# Editing a nanobody against a Tautonia histidine kinase domain

The target comes from a Tautonia protein containing a signal transduction histidine kinase dimerisation/phosphoacceptor domain.

Target sequence: MTGPNHVREMVHDLRNRLTAIASAAIAIRKSNFDPELSEEMVEIIRNTIDRATETLNGLSQEYPGEER

Starting nanobody (VHH) sequence: QVQLQESGGGLVQAGGSLRLSCAASGTTYLIVATGWYRQAPGKERELVAGINNFGRTDYADSVKSRFTISRDNAKNTVYLQMNSLKPEDTAVYYCAADVLSRNLRRYWGQGTQVTVSS

The two are predicted to dock like this:
Amino acid sequence: MTGPNHVREMVHDLRNRLTAIASAAIAIRKSNFDPELSEEMVEIIRNTIDRATETLNGLSQEYPGEER
Amino acid sequence: QVQLQESGGGLVQAGGSLRLSCAASGTTYLIVATGWYRQAPGKERELVAGINNFGRTDYADSVKSRFTISRDNAKNTVYLQMNSLKPEDTAVYYCAADVLSRNLRRYWGQGTQVTVSS
């Protein structure tokens, strides 16, 4: 699972996680900040950021010289 | 749960066109992105095109300008318009949806065969 297709698909997956975070934030606003929905969406945002961070950390270990 | 159903595959001559459809159904879901992947015999599956729920699209270099991904929100359907088809586009095409519920999960369709004859 290495090579250019692997990196492209990891970037795609990371971008989808960013989209999910944005979607959760929009859901909070569309609910007019409903307390129960807002708490649920904030937890989803936190968990999604954690998963994205794990992916980024793995990528940095796998490709330490490719930041250029 | 989310179910994805692909359609529109088939046999077509080189230079021809096909339009693939990926219809999503299920009880409760938020689809944040949908992608088309393909896998030719003996090769690894690769991302061909993707679209997110904000309309941003992405394409593999090998299909840019020939393939167009689009979405019809009213029908919960994502399309892949494939023009100027080449024999190297022959593959099983899968749609995949990234769905947000309690977490972000990817669901796959069963695939549809596209065969491009020379």
């Amino acid at each position: 699972m290495t090579g250019p297709n692997h990196v492209r698909e990891m970037v795609h997956d990371l971008r989808n996680r960013l989209t999910a975070i944005a979607s959760a934030a929009i859901a909070i606003r569309k609910s007019n900040f409903d307390p129960e929905l807002s708490e649920e969406m904030v937890e989803i945002i936190r968990n999604t950021i954690d998963r994205a961070t794990e992916t980024l950390n793995g990528l940095s270990q796998e490709y330490p010289g490719e930041e250029r | 749960q989310v179910q994805l159903q692909e359609s529109g595959g088939g046999l077509v001559q080189a230079g021809g066109s096909l339009r693939l459809s990926c219809a999503a159904s299920g009880t409760t879901y938020l689809i944040v992105a949908t992608g088309w992947y393909r896998q030719a015999p003996g090769k690894e599956r690769e991302l061909v095109a993707g679209i997110n729920n904000f309309g941003r699209t992405d394409y593999a270099d090998s299909v840019k300008s020939r393939f167009t991904i689009s979405r019809d929100n009213a029908k919960n359907t994502v399309y892949l318009q494939m023009n100027s088809l080449k024999p190297e586009d022959t593959a099983v095409y899968y749609c995949a949806a990234d769905v947000l519920s309690r977490n972000l999960r990817r669901y796959w369709g069963q695939g549809t065969q596209v065969t491009v004859s020379s």

The site is helical. At one end, binder D58 and R106 form salt bridges with target R8 and D13, respectively. In the middle, binder D98, N52 and N53 hydrogen-bond to target N16, T19 and S23. Further along, binder F54 covers target A22 and I26, and binder L100 covers target A20 and I44.

Numbering is sequential along each chain and follows no antibody scheme, and residues are the binder's unless marked as the target's. Every structure and outcome here comes from comparing computed complexes, and none is measured. Each mutant is judged against the best design so far, called the working design.

## G50R

Introduced into the starting design, G50R produces a large loss in predicted binding. G50, in CDR2, only grazes target H12, and with arginine there the binder cannot be placed reliably. A long cationic side chain probably lacks room so close to the helix. The edit is dropped.

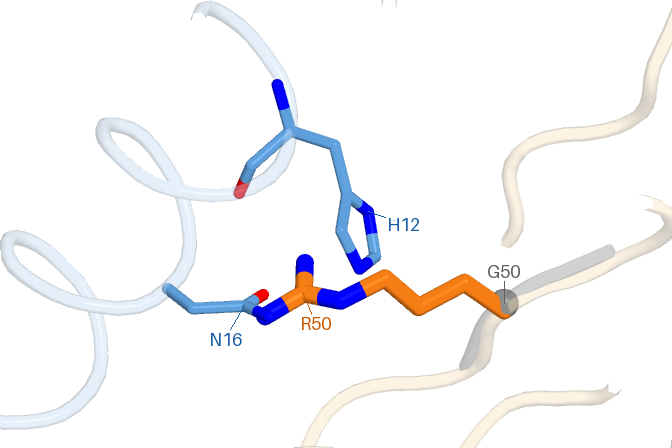
G50R is laid onto the earlier design's pose, with the old residue gray, the new one orange, and target H12 and N16 blue. Throughout, dashed lines are the polar contacts of just the one model drawn; the description keeps to bonds found in a majority of the models.

## Y59F/L100F

For the Y59F/L100F mutant, the computed strength of binding shrinks. Position 59 stays marginal to target R8, while F100 in CDR3 keeps the leucine's contacts with target A20 and I44 and adds target A24. These contacts do not explain the loss, and neither edit is kept.

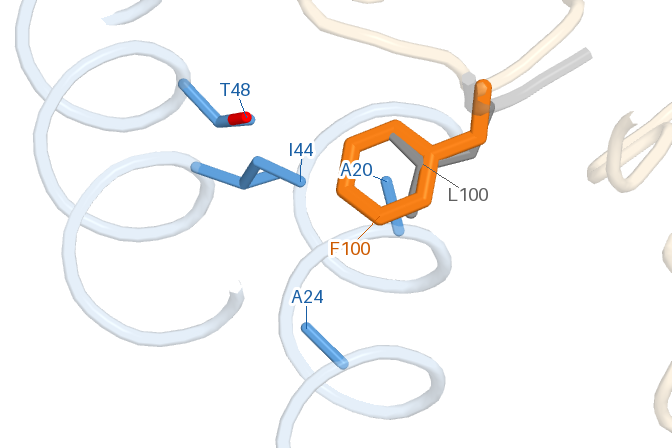
L100F is shown with target A20, A24, I44 and T48.

## S101Y

S101Y can be called neutral for predicted binding. The CDR3 serine brushes target I44, whereas the tyrosine finds no lasting partner, and D98 loses its packing against target N16. The ring seems to offer the interface nothing, and the serine stays.

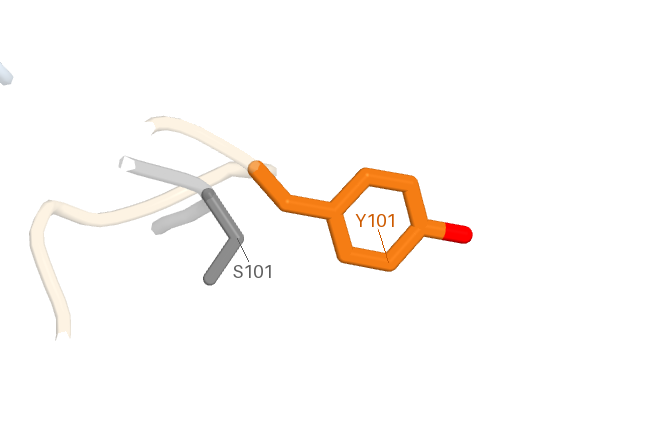
S101Y is shown with no target residue near enough to draw.

## A33H/Y59E

The prediction for A33H/Y59E is impaired binding. A33 in CDR1 rests against target N16 and Y59 lies near target R8, but the mutant has no dependable placement. Histidine may crowd a space suited to a methyl group, although its effect cannot be separated from that of the glutamate. Both are discarded.

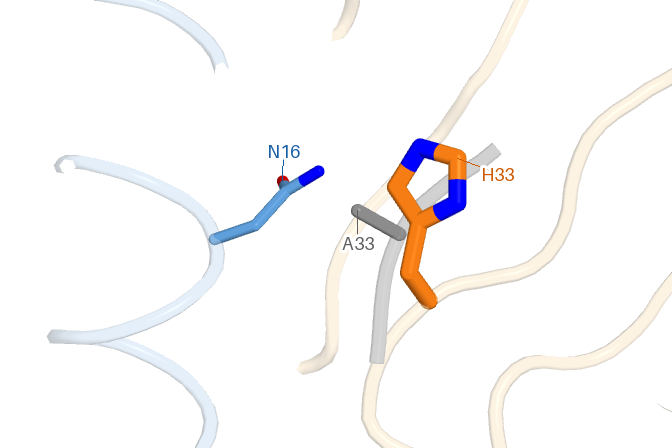
A33H is shown beside target N16.

## Y59G

In the computed complex, Y59G appears to be neutral. Either residue only skims target R8, but the neighbors rearrange. L47 and D58 lose their hold on that arginine, including the salt bridge, and D58 instead leans on target H12 and hydrogen-bonds to it. The exchange may roughly balance, and the working design is unchanged.

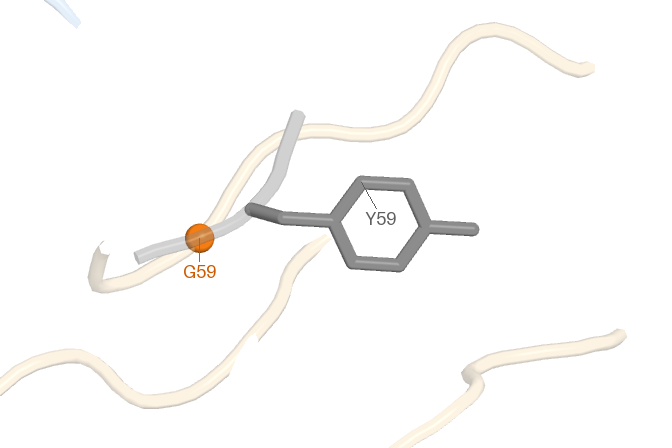
Y59G is shown without target residues, as none is close enough.

## R56L/D98N

With R56L/D98N, the binder is expected to hold the target less tightly. R56 sits near the like-charged target R15, and D98 hydrogen-bonds to target N16. The mutant's position is uncertain, so new contacts cannot be read. Any relief of repulsion may be outweighed by exchanging a carboxylate for a weaker hydrogen-bond acceptor, but neither edit is tested alone. The pair is dropped.

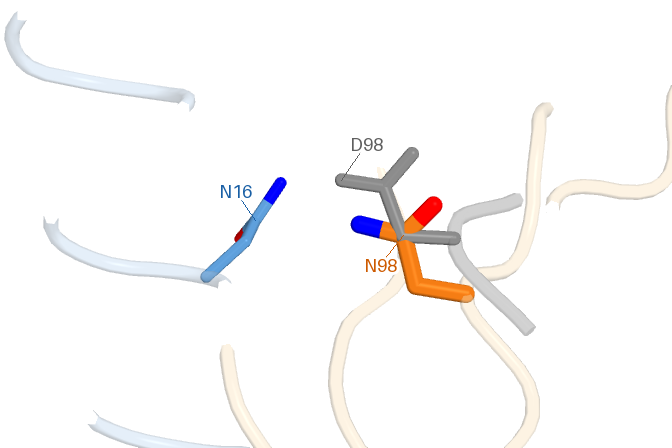
D98N is shown beside target N16.

## L100M/R102S

Introduced into the working design, L100M/R102S produces no net change in modelled binding. Methionine stays on target A20 but trades target I44 for S23 and A24. Position 102 exchanges a glancing contact with target I44 for a backbone hydrogen bond to target N47. CDR3 seems merely to redistribute its contacts, and neither edit is carried forward.

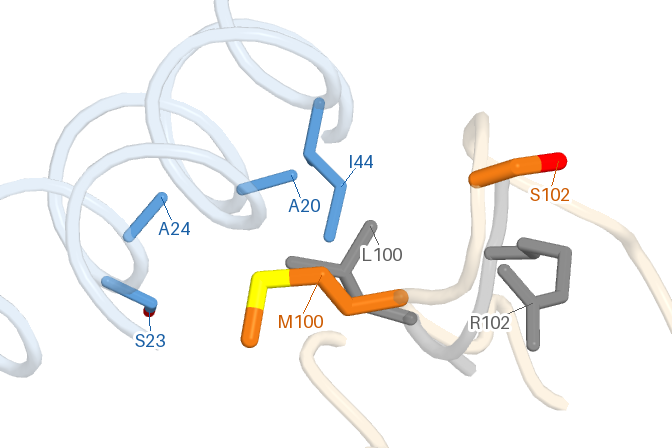
L100M/R102S is shown with target A20, S23, A24 and I44.

## D58N/S101A

For the D58N/S101A mutant, predicted binding weakens. D58N removes the charge that pairs with target R8, S101A alters a residue at the fringe of target I44, and no trustworthy complex emerges. Since position 101 tolerates tyrosine, the lost carboxylate is the likelier cause, though this remains an inference. Both edits are discarded.

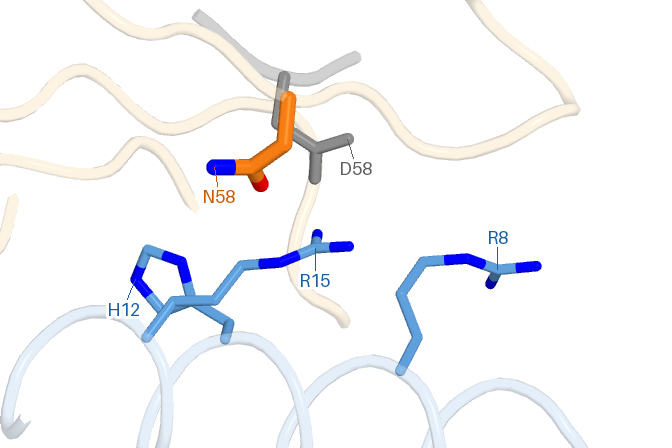
D58N is shown with target R8, H12 and R15.

## L30R/N103D

L30R/N103D counts as a winner for predicted binding. In CDR1, L30 scarcely reaches target S23, whereas R30 forms a salt bridge with target E40. In CDR3, N103 has no stable partner, whereas D103 lies against target N47 and pairs with target R51. D98 loses its packing against target N16. Complementary charges plausibly extend the interface, though the credit cannot be divided between them. Both edits enter the working design.

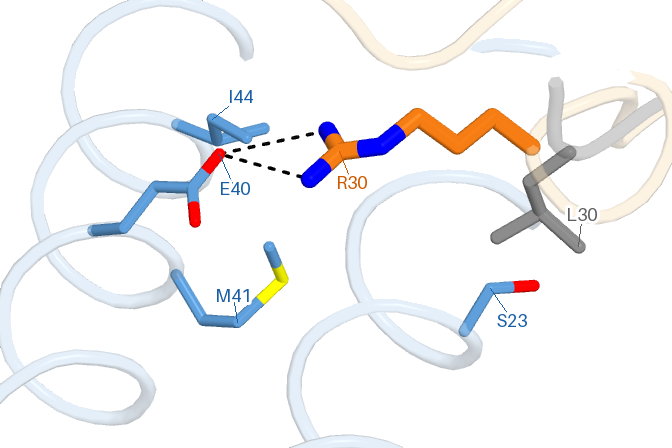
L30R is shown with target S23, E40, M41 and I44.

## A33G/F54Y

The prediction for A33G/F54Y is severely impaired binding. A33G removes the methyl group that meets target N16, and F54Y adds a hydroxyl to the ring lying over target T19, A22 and I26. The mutant settles into no reliable arrangement. Lost packing, a looser backbone or a polar group on a largely nonpolar patch could each contribute. Neither edit is kept.

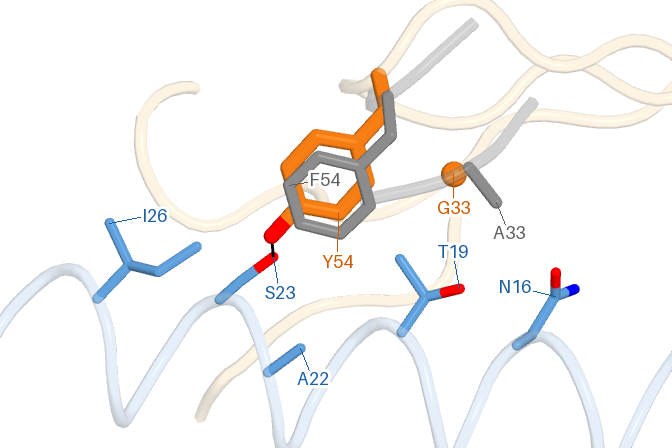
A33G/F54Y is shown with target N16, T19, A22, S23 and I26.

## L104G

In the computed complex, L104G appears to boost binding greatly. The leucine lies against target N16, R17 and A20, while glycine only brushes target R17 and R51. The gains come next door, where R102 forms a salt bridge with target E43 and D103 a backbone hydrogen bond with target R51. Less bulk or greater backbone freedom probably lets CDR3 seat itself better, so a side chain with contacts of its own can still hinder its loop. L104G joins the working design.

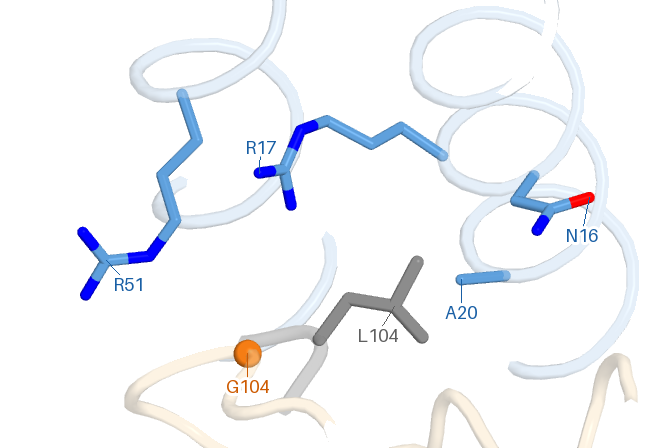
L104G is shown with target N16, R17, A20 and R51.

## D58Y/G104V

With D58Y/G104V, the binder is predicted to bind far less tightly. D58, by now only loosely near target R8, H12 and R15, becomes a tyrosine resting on target R15, and V104 meets target R17. D103 regains packing and its salt bridge with target R51, but L100 leaves target S23 and A24, and R102 parts from target E43. Valine may undo the seating that glycine allows, and losing the acid may add to the cost. The pair is rejected.

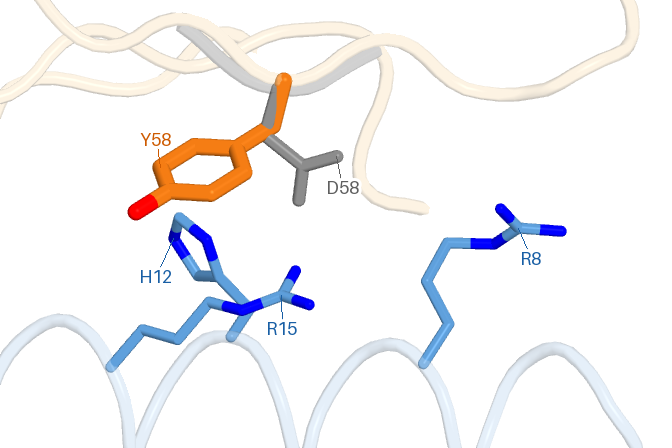
D58Y is shown with target R8, H12 and R15.

## R30G/F54V

Introduced into the working design, R30G/F54V leaves computed binding about the same. G30 cannot pair with target E40, and V54 gives up the ring's contacts with target T19, A22 and I26. N52 also releases target T19, and R102 loses its salt bridge with target E43. However, Y29 now settles against target L37, E40 and M41, which may compensate. The working design keeps R30 and F54.

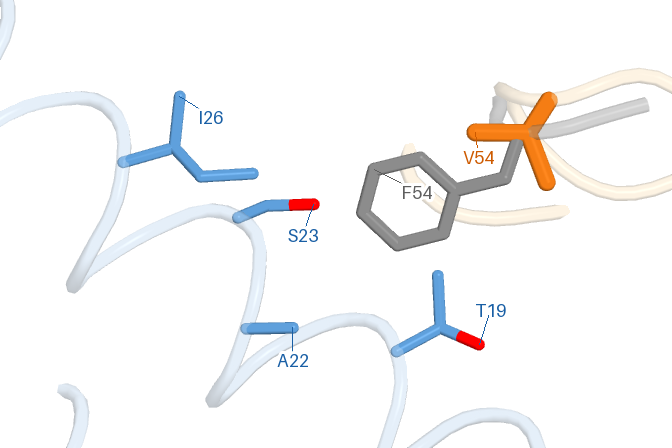
F54V is shown with target T19, A22, S23 and I26.

## D58R/L100P

For the D58R/L100P mutant, the expected strength of binding falls sharply. No credible placement is found, so any explanation rests on the earlier contacts. Arginine would bring positive charge near target R8 and R15. Proline would constrain CDR3 and remove the leucine spanning target A20, S23, A24 and I44. Either could be responsible, and both are dropped.

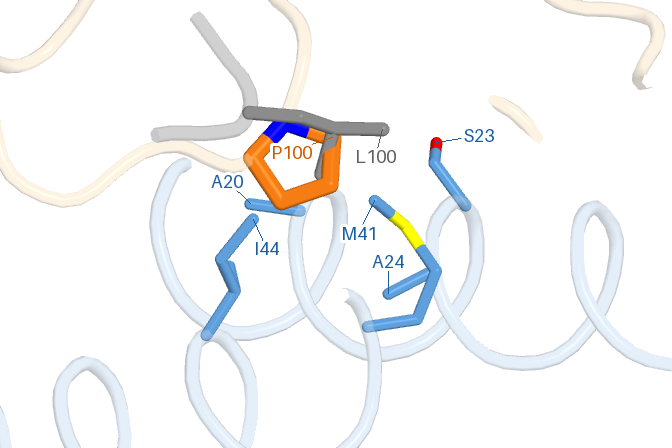
L100P is shown with target A20, S23, A24, M41 and I44.

## G50H/F54P

G50H/F54P is a loser for predicted binding, by a wide margin. Where glycine hardly reaches the helix, H50 presses against target H12 and N16 and hydrogen-bonds to the latter. Yet A33 and N52 lose their packing against target N16 and T19, and P54 keeps only a faint contact with target T19. As with G50R, bulk at position 50 may hold the binder off the helix, although proline could also distort CDR2. Neither edit is retained.

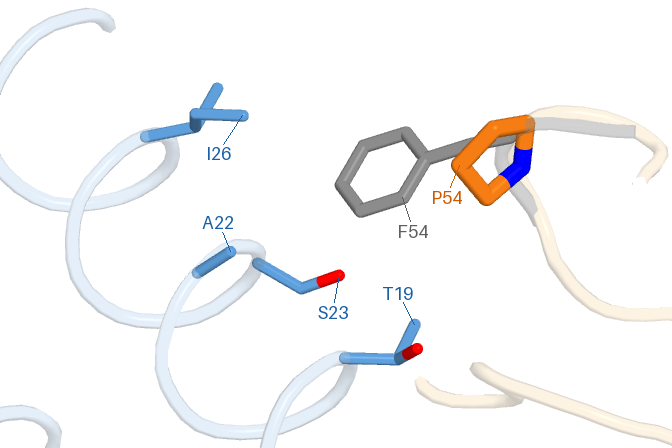
F54P is shown with target T19, A22, S23 and I26.

## D58A

The prediction for D58A is weaker binding. The aspartate lies loosely near target R8, H12 and R15, alanine skims only target H12, and N53 loses its hydrogen bond to target S23. This single edit suggests that an acid helps beside the basic patch even without a steady salt bridge, perhaps by orienting CDR2. That reading fits the losses in mutants carrying asparagine, tyrosine or arginine here. D58 stays.

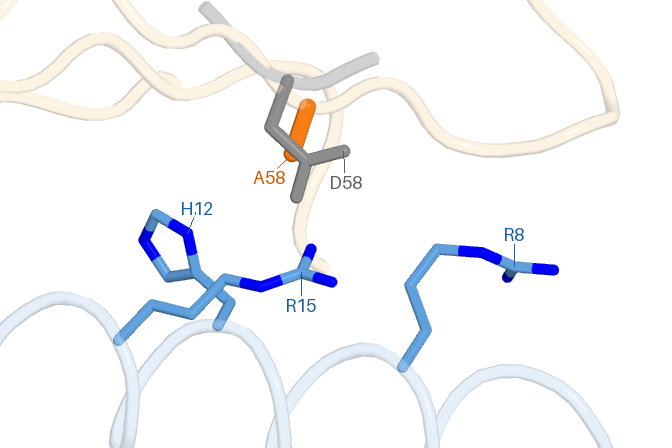
D58A is shown with target R8, H12 and R15.

## L30R/N103D/L104G and what the target favors

The best design overall carries L30R/N103D/L104G. It is predicted to bind far better than the starting nanobody, with moderate confidence in the modelled interface.

Final sequence: QVQLQESGGGLVQAGGSLRLSCAASGTTYRIVATGWYRQAPGKERELVAGINNFGRTDYADSVKSRFTISRDNAKNTVYLQMNSLKPEDTAVYYCAADVLSRDGRRYWGQGTQVTVSS

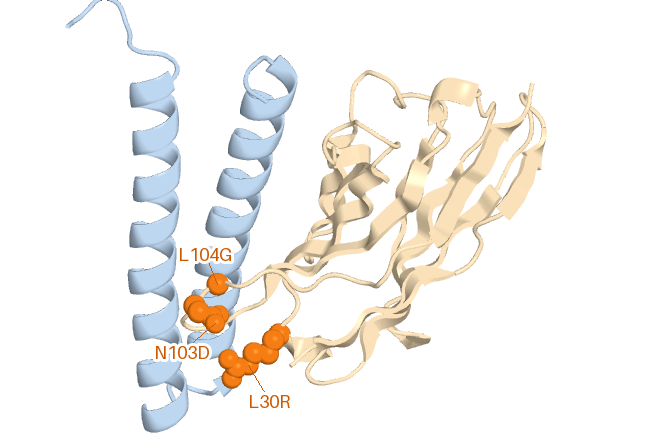
The whole final complex is shown with the target pale blue, the binder pale orange, and the side chains that differ from the start as orange spheres.

The predictions favor a binder with small residues close to the central helix, namely V32 at target A20, A33 at target N16 and G50 near target H12. Around them, polar D98, N52 and N53 hydrogen-bond to target N16, T19 and S23, and framework L47 rests on target E9 and H12. Nonpolar cover comes from L100 and F54, although methionine at 100 and valine at 54 are each tolerated alongside a second edit.

At the edges, the predictions favor complementary charge, with R30 facing target E40, R102 facing target E43, R106 facing target D13, and D58 near target R8 and R15. D103 reaches target R51, in the final design through a backbone hydrogen bond. The largest predicted gain comes from glycine at 104, which appears to free its neighbors to engage.

The predictions argue against replacing D58, enlarging position 50 or restoring bulk at 104. Less firmly, because the evidence comes from paired edits, they also disfavor changing A33 or D98, placing tyrosine at 54 or phenylalanine at 100, and introducing proline at either of those two positions.